# Mutating a nanobody against a cyanobacterial 2Fe-2S protein

The target is a 2Fe-2S iron-sulfur cluster-binding protein from Cyanophyceae.

Target sequence: MAHAIVDVPPELEESTEPSTAKASQPAIVTFAKSGKTISCDDSAPILEIAEREGIELDSSCRGGTCGTCKQKLLSGEVRYENEPQALSNGDRQQGYILACSAHPIGPVEIDA

Starting nanobody, numbered sequentially along the chain: QVQLQESGGGLVQAGGSLRLSCAASGRTSSIIAMGWFRQAPGKEREFVAAIFEIGGYTKYVDSVKGRFTISRDNSKNTVYLEMNSLKPEDTAVYYCGATIDETFYYNRAEEYNYWGQGTQVTVSS

The predicted pose of the binder on its target:
């Protein structure tokens, strides 16, 4: 069951990040206001994915401590590497996530 | 290279049903999403429905919600559009599209890289 993530031929090496510690998982992030959709992996937080694609989301601290990166998750699930401190139980019940630290799990849709 | 072939169009009475199929061949593993668009005479190609490779996630234009269902087979090489409660306004040539771009707008025809030949759907009153 334990596998190295890299099983591609060596000729693809110039575009592959050197991480071999664990498998990244495929994800799709849709930004609902525009319909813009990004097929990506789950290695980066949603804020970083949005910024790569020119989608402006609010963020001041990028570390998940100030709450300015709160975004509403319309569908799907996210995961955090560390417990998000700026996200109250009420926020979670209303479907909010911290885009600066939330990683997509499979397909997700963000109200942005 | 991806090749798409639609089938299943035809003439049907208002209130009737049709099922369209879109068979994909070639480098189908590169497909990120597939969609159905339609074009009535003198009009631009309009988004109908899309299905994403990851998770089988689906999207619809509002005018078909509850009447049309997009789905795919287990191999993910064939996508279907089940059309129920058809109306004369649904009359159009229906096109299957596929995108291999990792970033795209799922509801914009220009974002799709590959297209089938189209299949005519005619709904008589």
């Amino acid at each position: 069951m334990a596998h190295a993530i890299v099983d591609v031929p060596p000729e693809l090496e110039e575009s592959t990040e050197p991480s071999t510690a664990k498998a990244s998982q495929p994800a799709i992030v849709t930004f609902a206001k525009s319909g813009k959709t990004i097929s990506c992996d789950d290695s980066a937080p949603i804020l970083e994915i949005a910024e790569r694609e020119g989608i402006e989301l609010d963020s001041s601290c990028r570390g998940g401590t100030c709450g300015t990166c709160k975004q509403k998750l319309l569908s799907g699930e996210v995961r955090y590497e560390n417990e998000p401190q700026a996200l109250s139980n009420g926020d979670r019940q209303q479907g909010y996530i911290l885009a600066c630290s939330a990683h997509p799990i499979g397909p997700v849709e963000i109200d942005a | 290279q991806v090749q798409l072939q639609e089938s299943g169009g035809g003439l049907v009475q208002a209130g009737g049903s049709l099922r369209l199929s879109c068979a994909a061949s070639g480098r189908t593993s590169s497909i990120i999403a597939m969609g159905w668009f339609r074009q009535a005479p003198g009009k631009e190609r309009e988004f109908v429905a899309a299905i994403f490779e990851i998770g089988g996630y689906t999207k619809y234009v509002d005018s078909v919600k509850g009447r049309f269902t997009i789905s795919r087979d287990n191999s993910k090489n064939t996508v279907y559009l089940e059309m129920n409660s058809l109306k004369p306004e649904d009359t159009a040539v229906y096109y299957c599209g596929a995108t291999i771009d990792e970033t795209f707008y799922y509801n914009r025809a220009e974002e799709y890289n590959y297209w089938g030949q189209g299949t005519q759907v005619t709904v008589s009153s």

All structures and binding effects here are model predictions, so experiments might show something different.

## 1. Phe104→Tyr

Phe104→Tyr, in the binder's CDR3, is disfavored by the calculation. Phe104 rests against the target's Thr37, and their backbones are hydrogen-bonded. Tyrosine adds only a hydroxyl, yet the variant cannot be placed reliably on the target. The tip of the ring may lack room or a partner for a polar group.

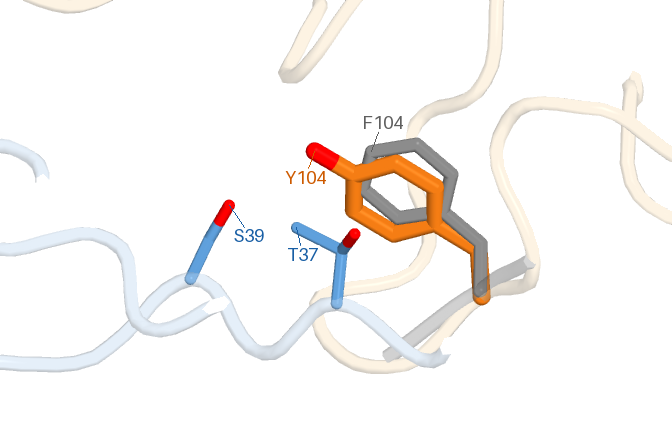
Phe104→Tyr near the target's Thr37 and Ser39, with the old side chain in gray, the new one in orange and target residues in blue. Each close-up shows one of several predicted models, with close polar atoms joined by dashes; a bond that most other predictions lack is treated as absent in the text.

## 2. Tyr105→Phe

With Tyr105→Phe, predicted affinity falls. This CDR3 tyrosine lies across the target's Ser34, Gly35 and Lys36, where a loop runs into a strand. Without its hydroxyl, the binding arrangement becomes uncertain. A polar tip may suit this polar stretch, although no specific hydrogen bond accounts for the loss.

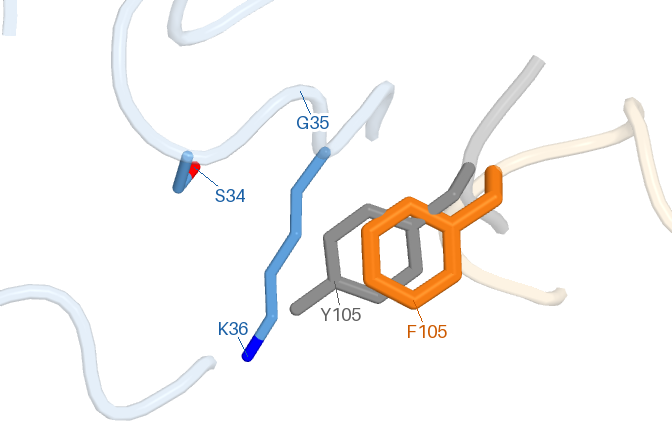
Tyr105→Phe beside the target's Ser34, Gly35 and Lys36.

## 3. Lys59→Arg

Lys59→Arg, in CDR2, is predicted to diminish binding. Lys59 forms a salt bridge with Glu109 on a target strand. Arginine keeps the charge but yields no dependable model of the complex, which suggests that the size and shape of the charged group matter too.

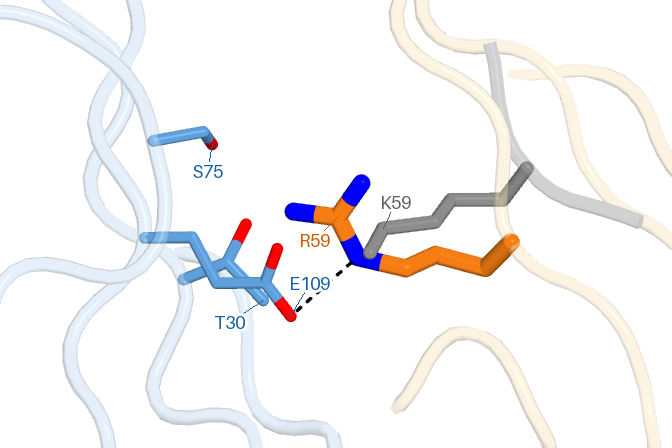
Lys59→Arg with the target's Thr30, Ser75 and Glu109.

## 4. Phe52→Asp + Phe104→Ile

Predicted affinity is much lower for Phe52→Asp + Phe104→Ile. Phe52, in CDR2, covers the target's Ile28 and Thr37, and Phe104 also leans on Thr37. Losing both rings and putting a charge by Ile28 plausibly dismantles a hydrophobic patch. No clear binding mode remains, and the blame cannot be divided between the mutations.

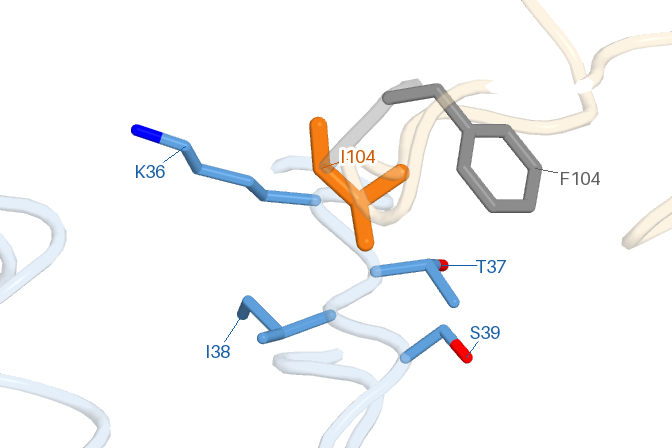
Phe104→Ile, with the variant laid onto the earlier design's pose, near the target's Lys36, Thr37, Ile38 and Ser39.

## 5. Thr103→Arg

The calculation disfavors Thr103→Arg. Thr103, in CDR3, touches the target's Lys36 and hydrogen-bonds to Glu53, a helix residue. Arginine could in principle pair with that glutamate, but the model finds no convincing placement. The long side chain may be too bulky here, or be repelled by Lys36.

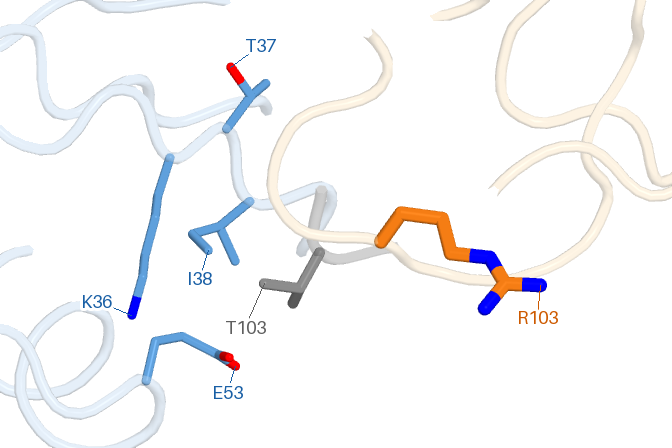
Thr103→Arg among the target's Lys36, Thr37, Ile38 and Glu53.

## 6. Thr103→Val

Predicted affinity rises with Thr103→Val, which becomes the best design so far. Valine has nearly the shape of threonine, with a methyl replacing the hydroxyl. It gives up the hydrogen bond and the Lys36 contact, stays against the target's Glu53 and now meets Ile38. Compact nonpolar packing seems to be worth more here than the hydrogen bond.

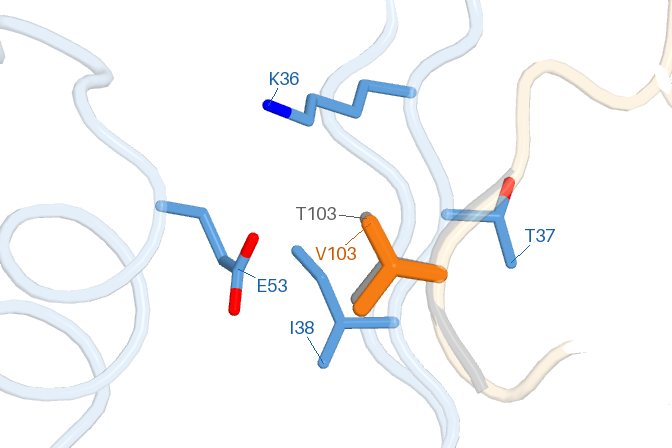
Thr103→Val among the target's Lys36, Thr37, Ile38 and Glu53.

## 7. Glu102→Met

Glu102→Met leaves predicted affinity about the same and is not kept. Both versions of this CDR3 residue sit against the target's Ser39 and form a backbone-to-backbone hydrogen bond with it. That bond does not need a particular side chain, which may be why the charge is dispensable.

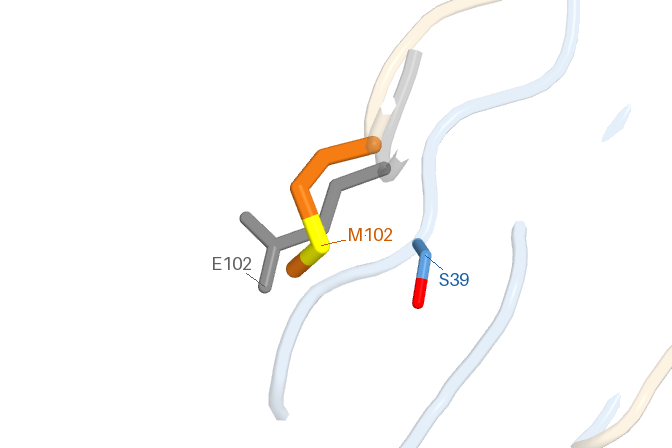
Glu102→Met next to the target's Ser39.

## 8. Met34→Thr + Gly55→Ala

Met34→Thr + Gly55→Ala is predicted to boost binding, and both mutations carry forward. The binder's position 34, in CDR1, has no lasting target contact before or after. In CDR2, Gly55 grazes the target's Pro107, while Ala55 holds no consistent contact.

The visible change is at the binder's Tyr57, which trades hydrogen bonds to the target's Ser75 and Glu109 for one to Thr30 and packing against Ile28. The gain therefore looks indirect, and this step alone cannot assign it to either mutation.

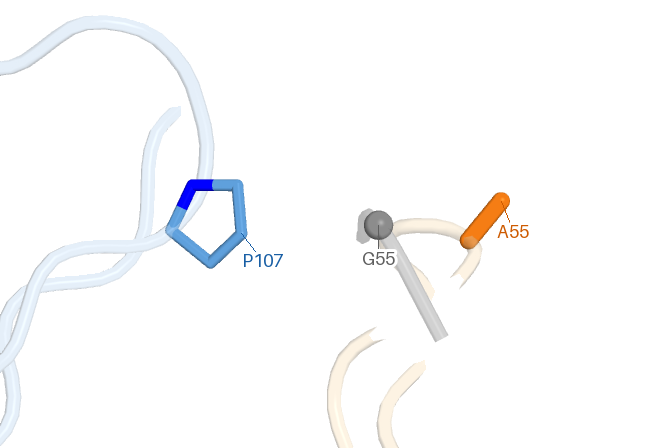
Gly55→Ala near the target's Pro107.

## 9. Ala55→Gly

Predicted affinity is lower after Ala55→Gly, so alanine stays. This reversal leaves the binder's Thr34 in place and isolates position 55. Neither residue engages the target steadily, but with glycine, Tyr57 loses its contacts with the target's Ile28 and Thr30. Alanine restricts the backbone more, and may hold CDR2 in a shape that suits this tyrosine.

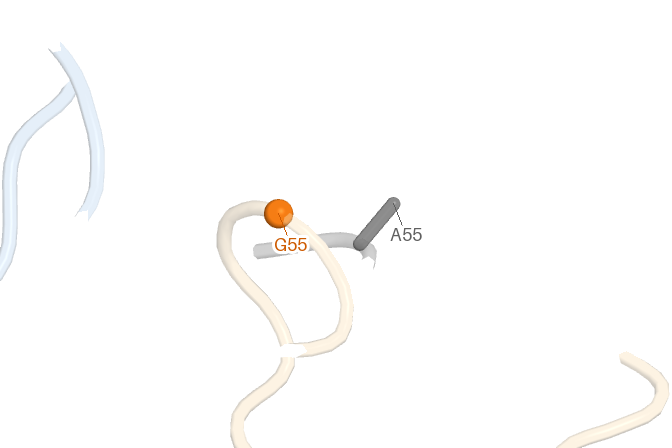
Ala55→Gly, with no target residue close enough to be drawn.

## 10. Val103→Ile

Val103→Ile is disfavored by the calculation, and valine remains. Isoleucine touches the same target residues, Ile38 and Glu53, so the contacts do not explain the drop. Taken with the arginine result, it hints that there is little room for anything larger than valine.

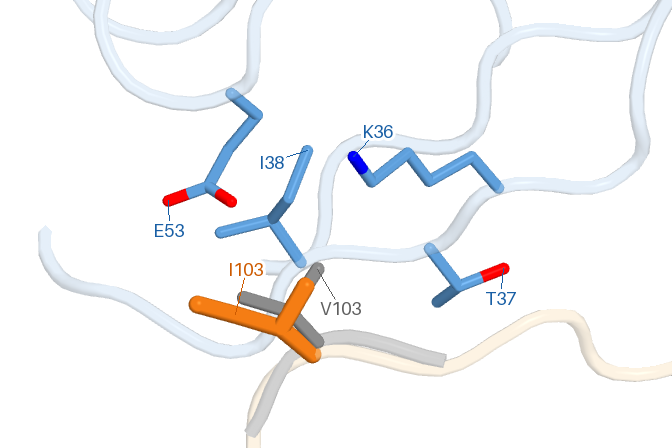
Val103→Ile among the target's Lys36, Thr37, Ile38 and Glu53.

## 11. Tyr57→Met

Predicted affinity is higher with Tyr57→Met, making this the best design so far. Tyr57 lies against the target's Ile28 and Pro107 and hydrogen-bonds to Thr30. Methionine keeps only the Pro107 contact, while the binder's Lys59 now settles against Thr30. A slimmer, flexible side chain may let its neighbors fit better, though the contacts only partly explain the gain.

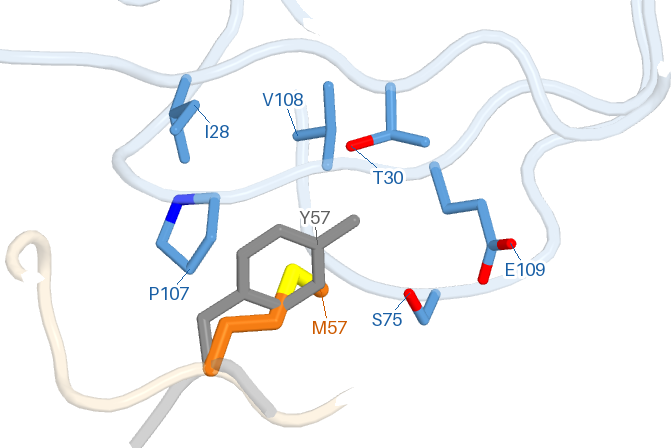
Tyr57→Met with the target's Ile28, Thr30, Ser75, Pro107, Val108 and Glu109.

## 12. Ile54→Leu + Tyr105→Asp

Predicted affinity falls sharply with Ile54→Leu + Tyr105→Asp, and the nanobody's position becomes unreliable. Ile54, in CDR2, nestles against the target's Pro26, Ala27, Ile28 and Gly106, a largely nonpolar surface that leucine's different branching might fit less well. Aspartate at 105 removes the ring covering the target's Ser34 to Lys36. Either mutation, or both, could be responsible.

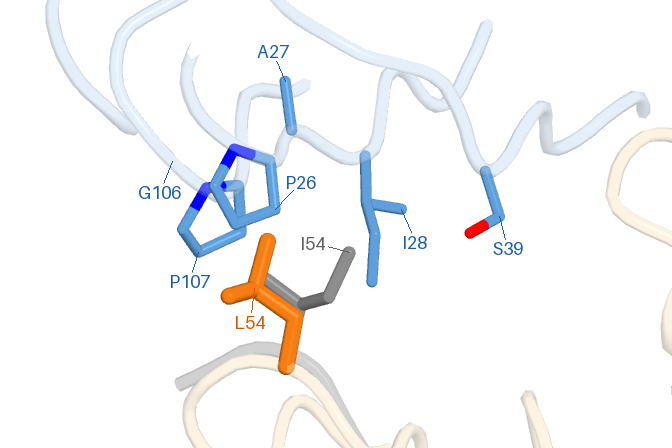
Ile54→Leu by the target's Pro26, Ala27, Ile28, Ser39, Gly106 and Pro107.

## 13. Ala55→Gly

This time Ala55→Gly is favored by the calculation and is kept. In the Met57 design, Ala55 presses on the target's Pro107, whereas glycine only brushes it. With glycine, the binder's Met57 reaches the target's Ser75, and Phe104 gains contact with Ile28.

The same mutation lowers predicted affinity in step 9, where position 57 is tyrosine. A reasonable reading is that alanine helps position the tyrosine, while methionine benefits from a more flexible loop.

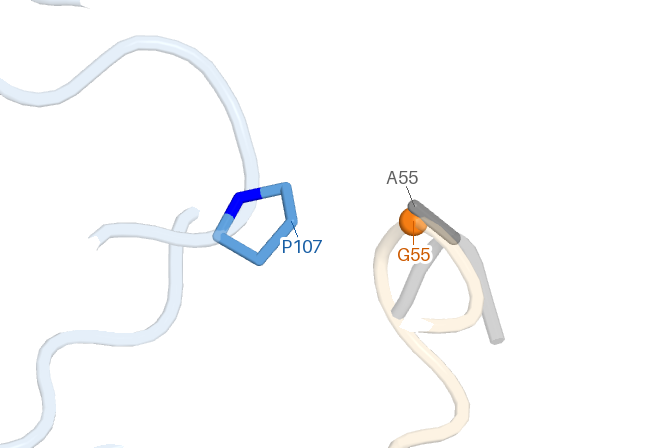
Ala55→Gly near the target's Pro107.

## 14. Phe104→Tyr

On the best design so far, Phe104→Tyr is predicted to diminish binding greatly. Phe104 now contacts the target's Ile28 as well as Thr37, and retains its backbone bond to Thr37. As in step 1, tyrosine leaves the binding mode unresolved. A hydroxyl in this snug, mostly nonpolar spot would plausibly be costly.

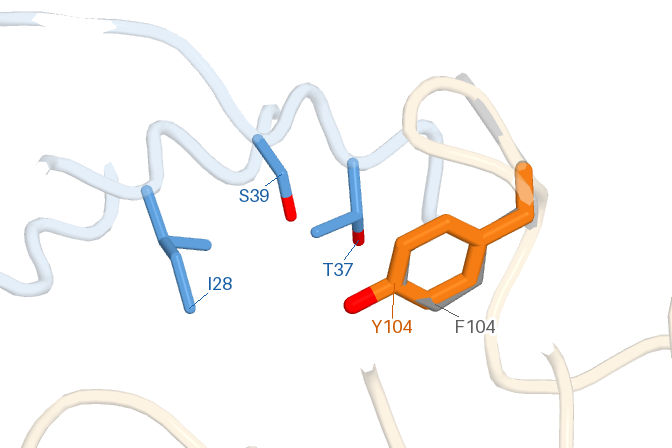
Phe104→Tyr near the target's Ile28, Thr37 and Ser39.

## 15. Asn107→Tyr

Asn107→Tyr, in CDR3, makes no clear difference to predicted affinity, so asparagine stays. Asn107 only skims the target's Ser34 and Gly35, whereas tyrosine hydrogen-bonds to the Ser34 backbone and rests on Gly35. The binder's Val103 also gains contact with the target's Lys36, but its Tyr106 loses a backbone hydrogen bond to Gly35. The gains and the loss may cancel.

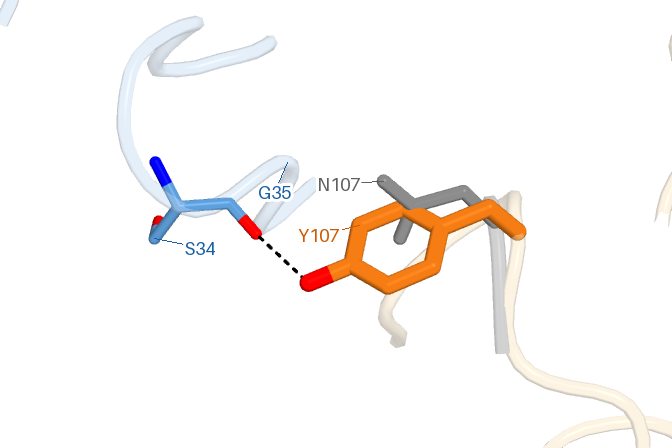
Asn107→Tyr beside the target's Ser34 and Gly35.

## 16. Tyr105→Gln + Asn107→Thr

Tyr105→Gln + Asn107→Thr is strongly disfavored by the calculation, with no trustworthy placement on the target. Glutamine is polar but lacks the broad ring that Tyr105 lays over the target's Ser34, Gly35 and Lys36. Since Asn107 makes only marginal contact, losing Tyr105 is the likelier cause, but the two mutations are not separated here.

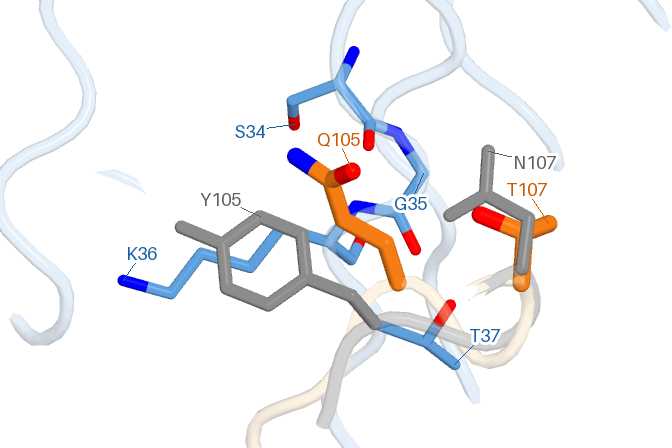
Tyr105→Gln + Asn107→Thr, with the variant laid onto the earlier design's pose, near the target's Ser34, Gly35, Lys36 and Thr37.

## What this target wants from a binder

The best design overall comes from step 13 and carries Met34→Thr + Tyr57→Met + Thr103→Val, with position 55 back at glycine. Its predicted affinity is far higher than that of the starting nanobody, and its interface is modelled with confidence.

Final sequence: QVQLQESGGGLVQAGGSLRLSCAASGRTSSIIATGWFRQAPGKEREFVAAIFEIGGMTKYVDSVKGRFTISRDNSKNTVYLEMNSLKPEDTAVYYCGATIDEVFYYNRAEEYNYWGQGTQVTVSS

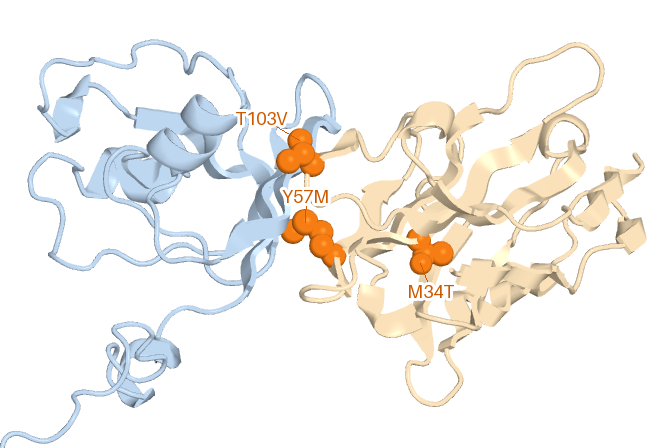
The whole final complex, with the target in pale blue, the binder in pale orange and the side chains that differ from the start as orange spheres.

The predictions favor a CDR3 that runs along the target's strand, with binder residues 102, 104 and 106 forming backbone hydrogen bonds to Ser39, Thr37 and Gly35, respectively. Position 103 does best with a small nonpolar valine against the target's Ile38 and Glu53. Position 104 prefers phenylalanine over the target's Ile28 and Thr37, and 105 prefers tyrosine over Ser34 to Lys36. Positions 102 and 107 are more forgiving, accepting methionine and tyrosine without a clear gain.

In CDR2, the favored design keeps hydrophobic Phe52 and Ile54 around the target's Ile28, though neither is mutated alone. It pairs Lys59 with the target's Glu109 and lays flexible Met57 over Ser75, Pro107 and Val108. Position 55 is best chosen together with 57: alanine with tyrosine, glycine with methionine. The binder's Ile32 on the target's Ser39 and Tyr106 on Thr30 and Gly35 add packing but are never varied, and the separate contribution of its Thr34 is unknown.

The calculations argue against larger side chains at binder position 103, a hydroxyl on the ring at 104, replacing Tyr105, and arginine at 59. Even conservative swaps can lower predicted affinity on this surface, and an extra hydrogen bond does not necessarily raise it.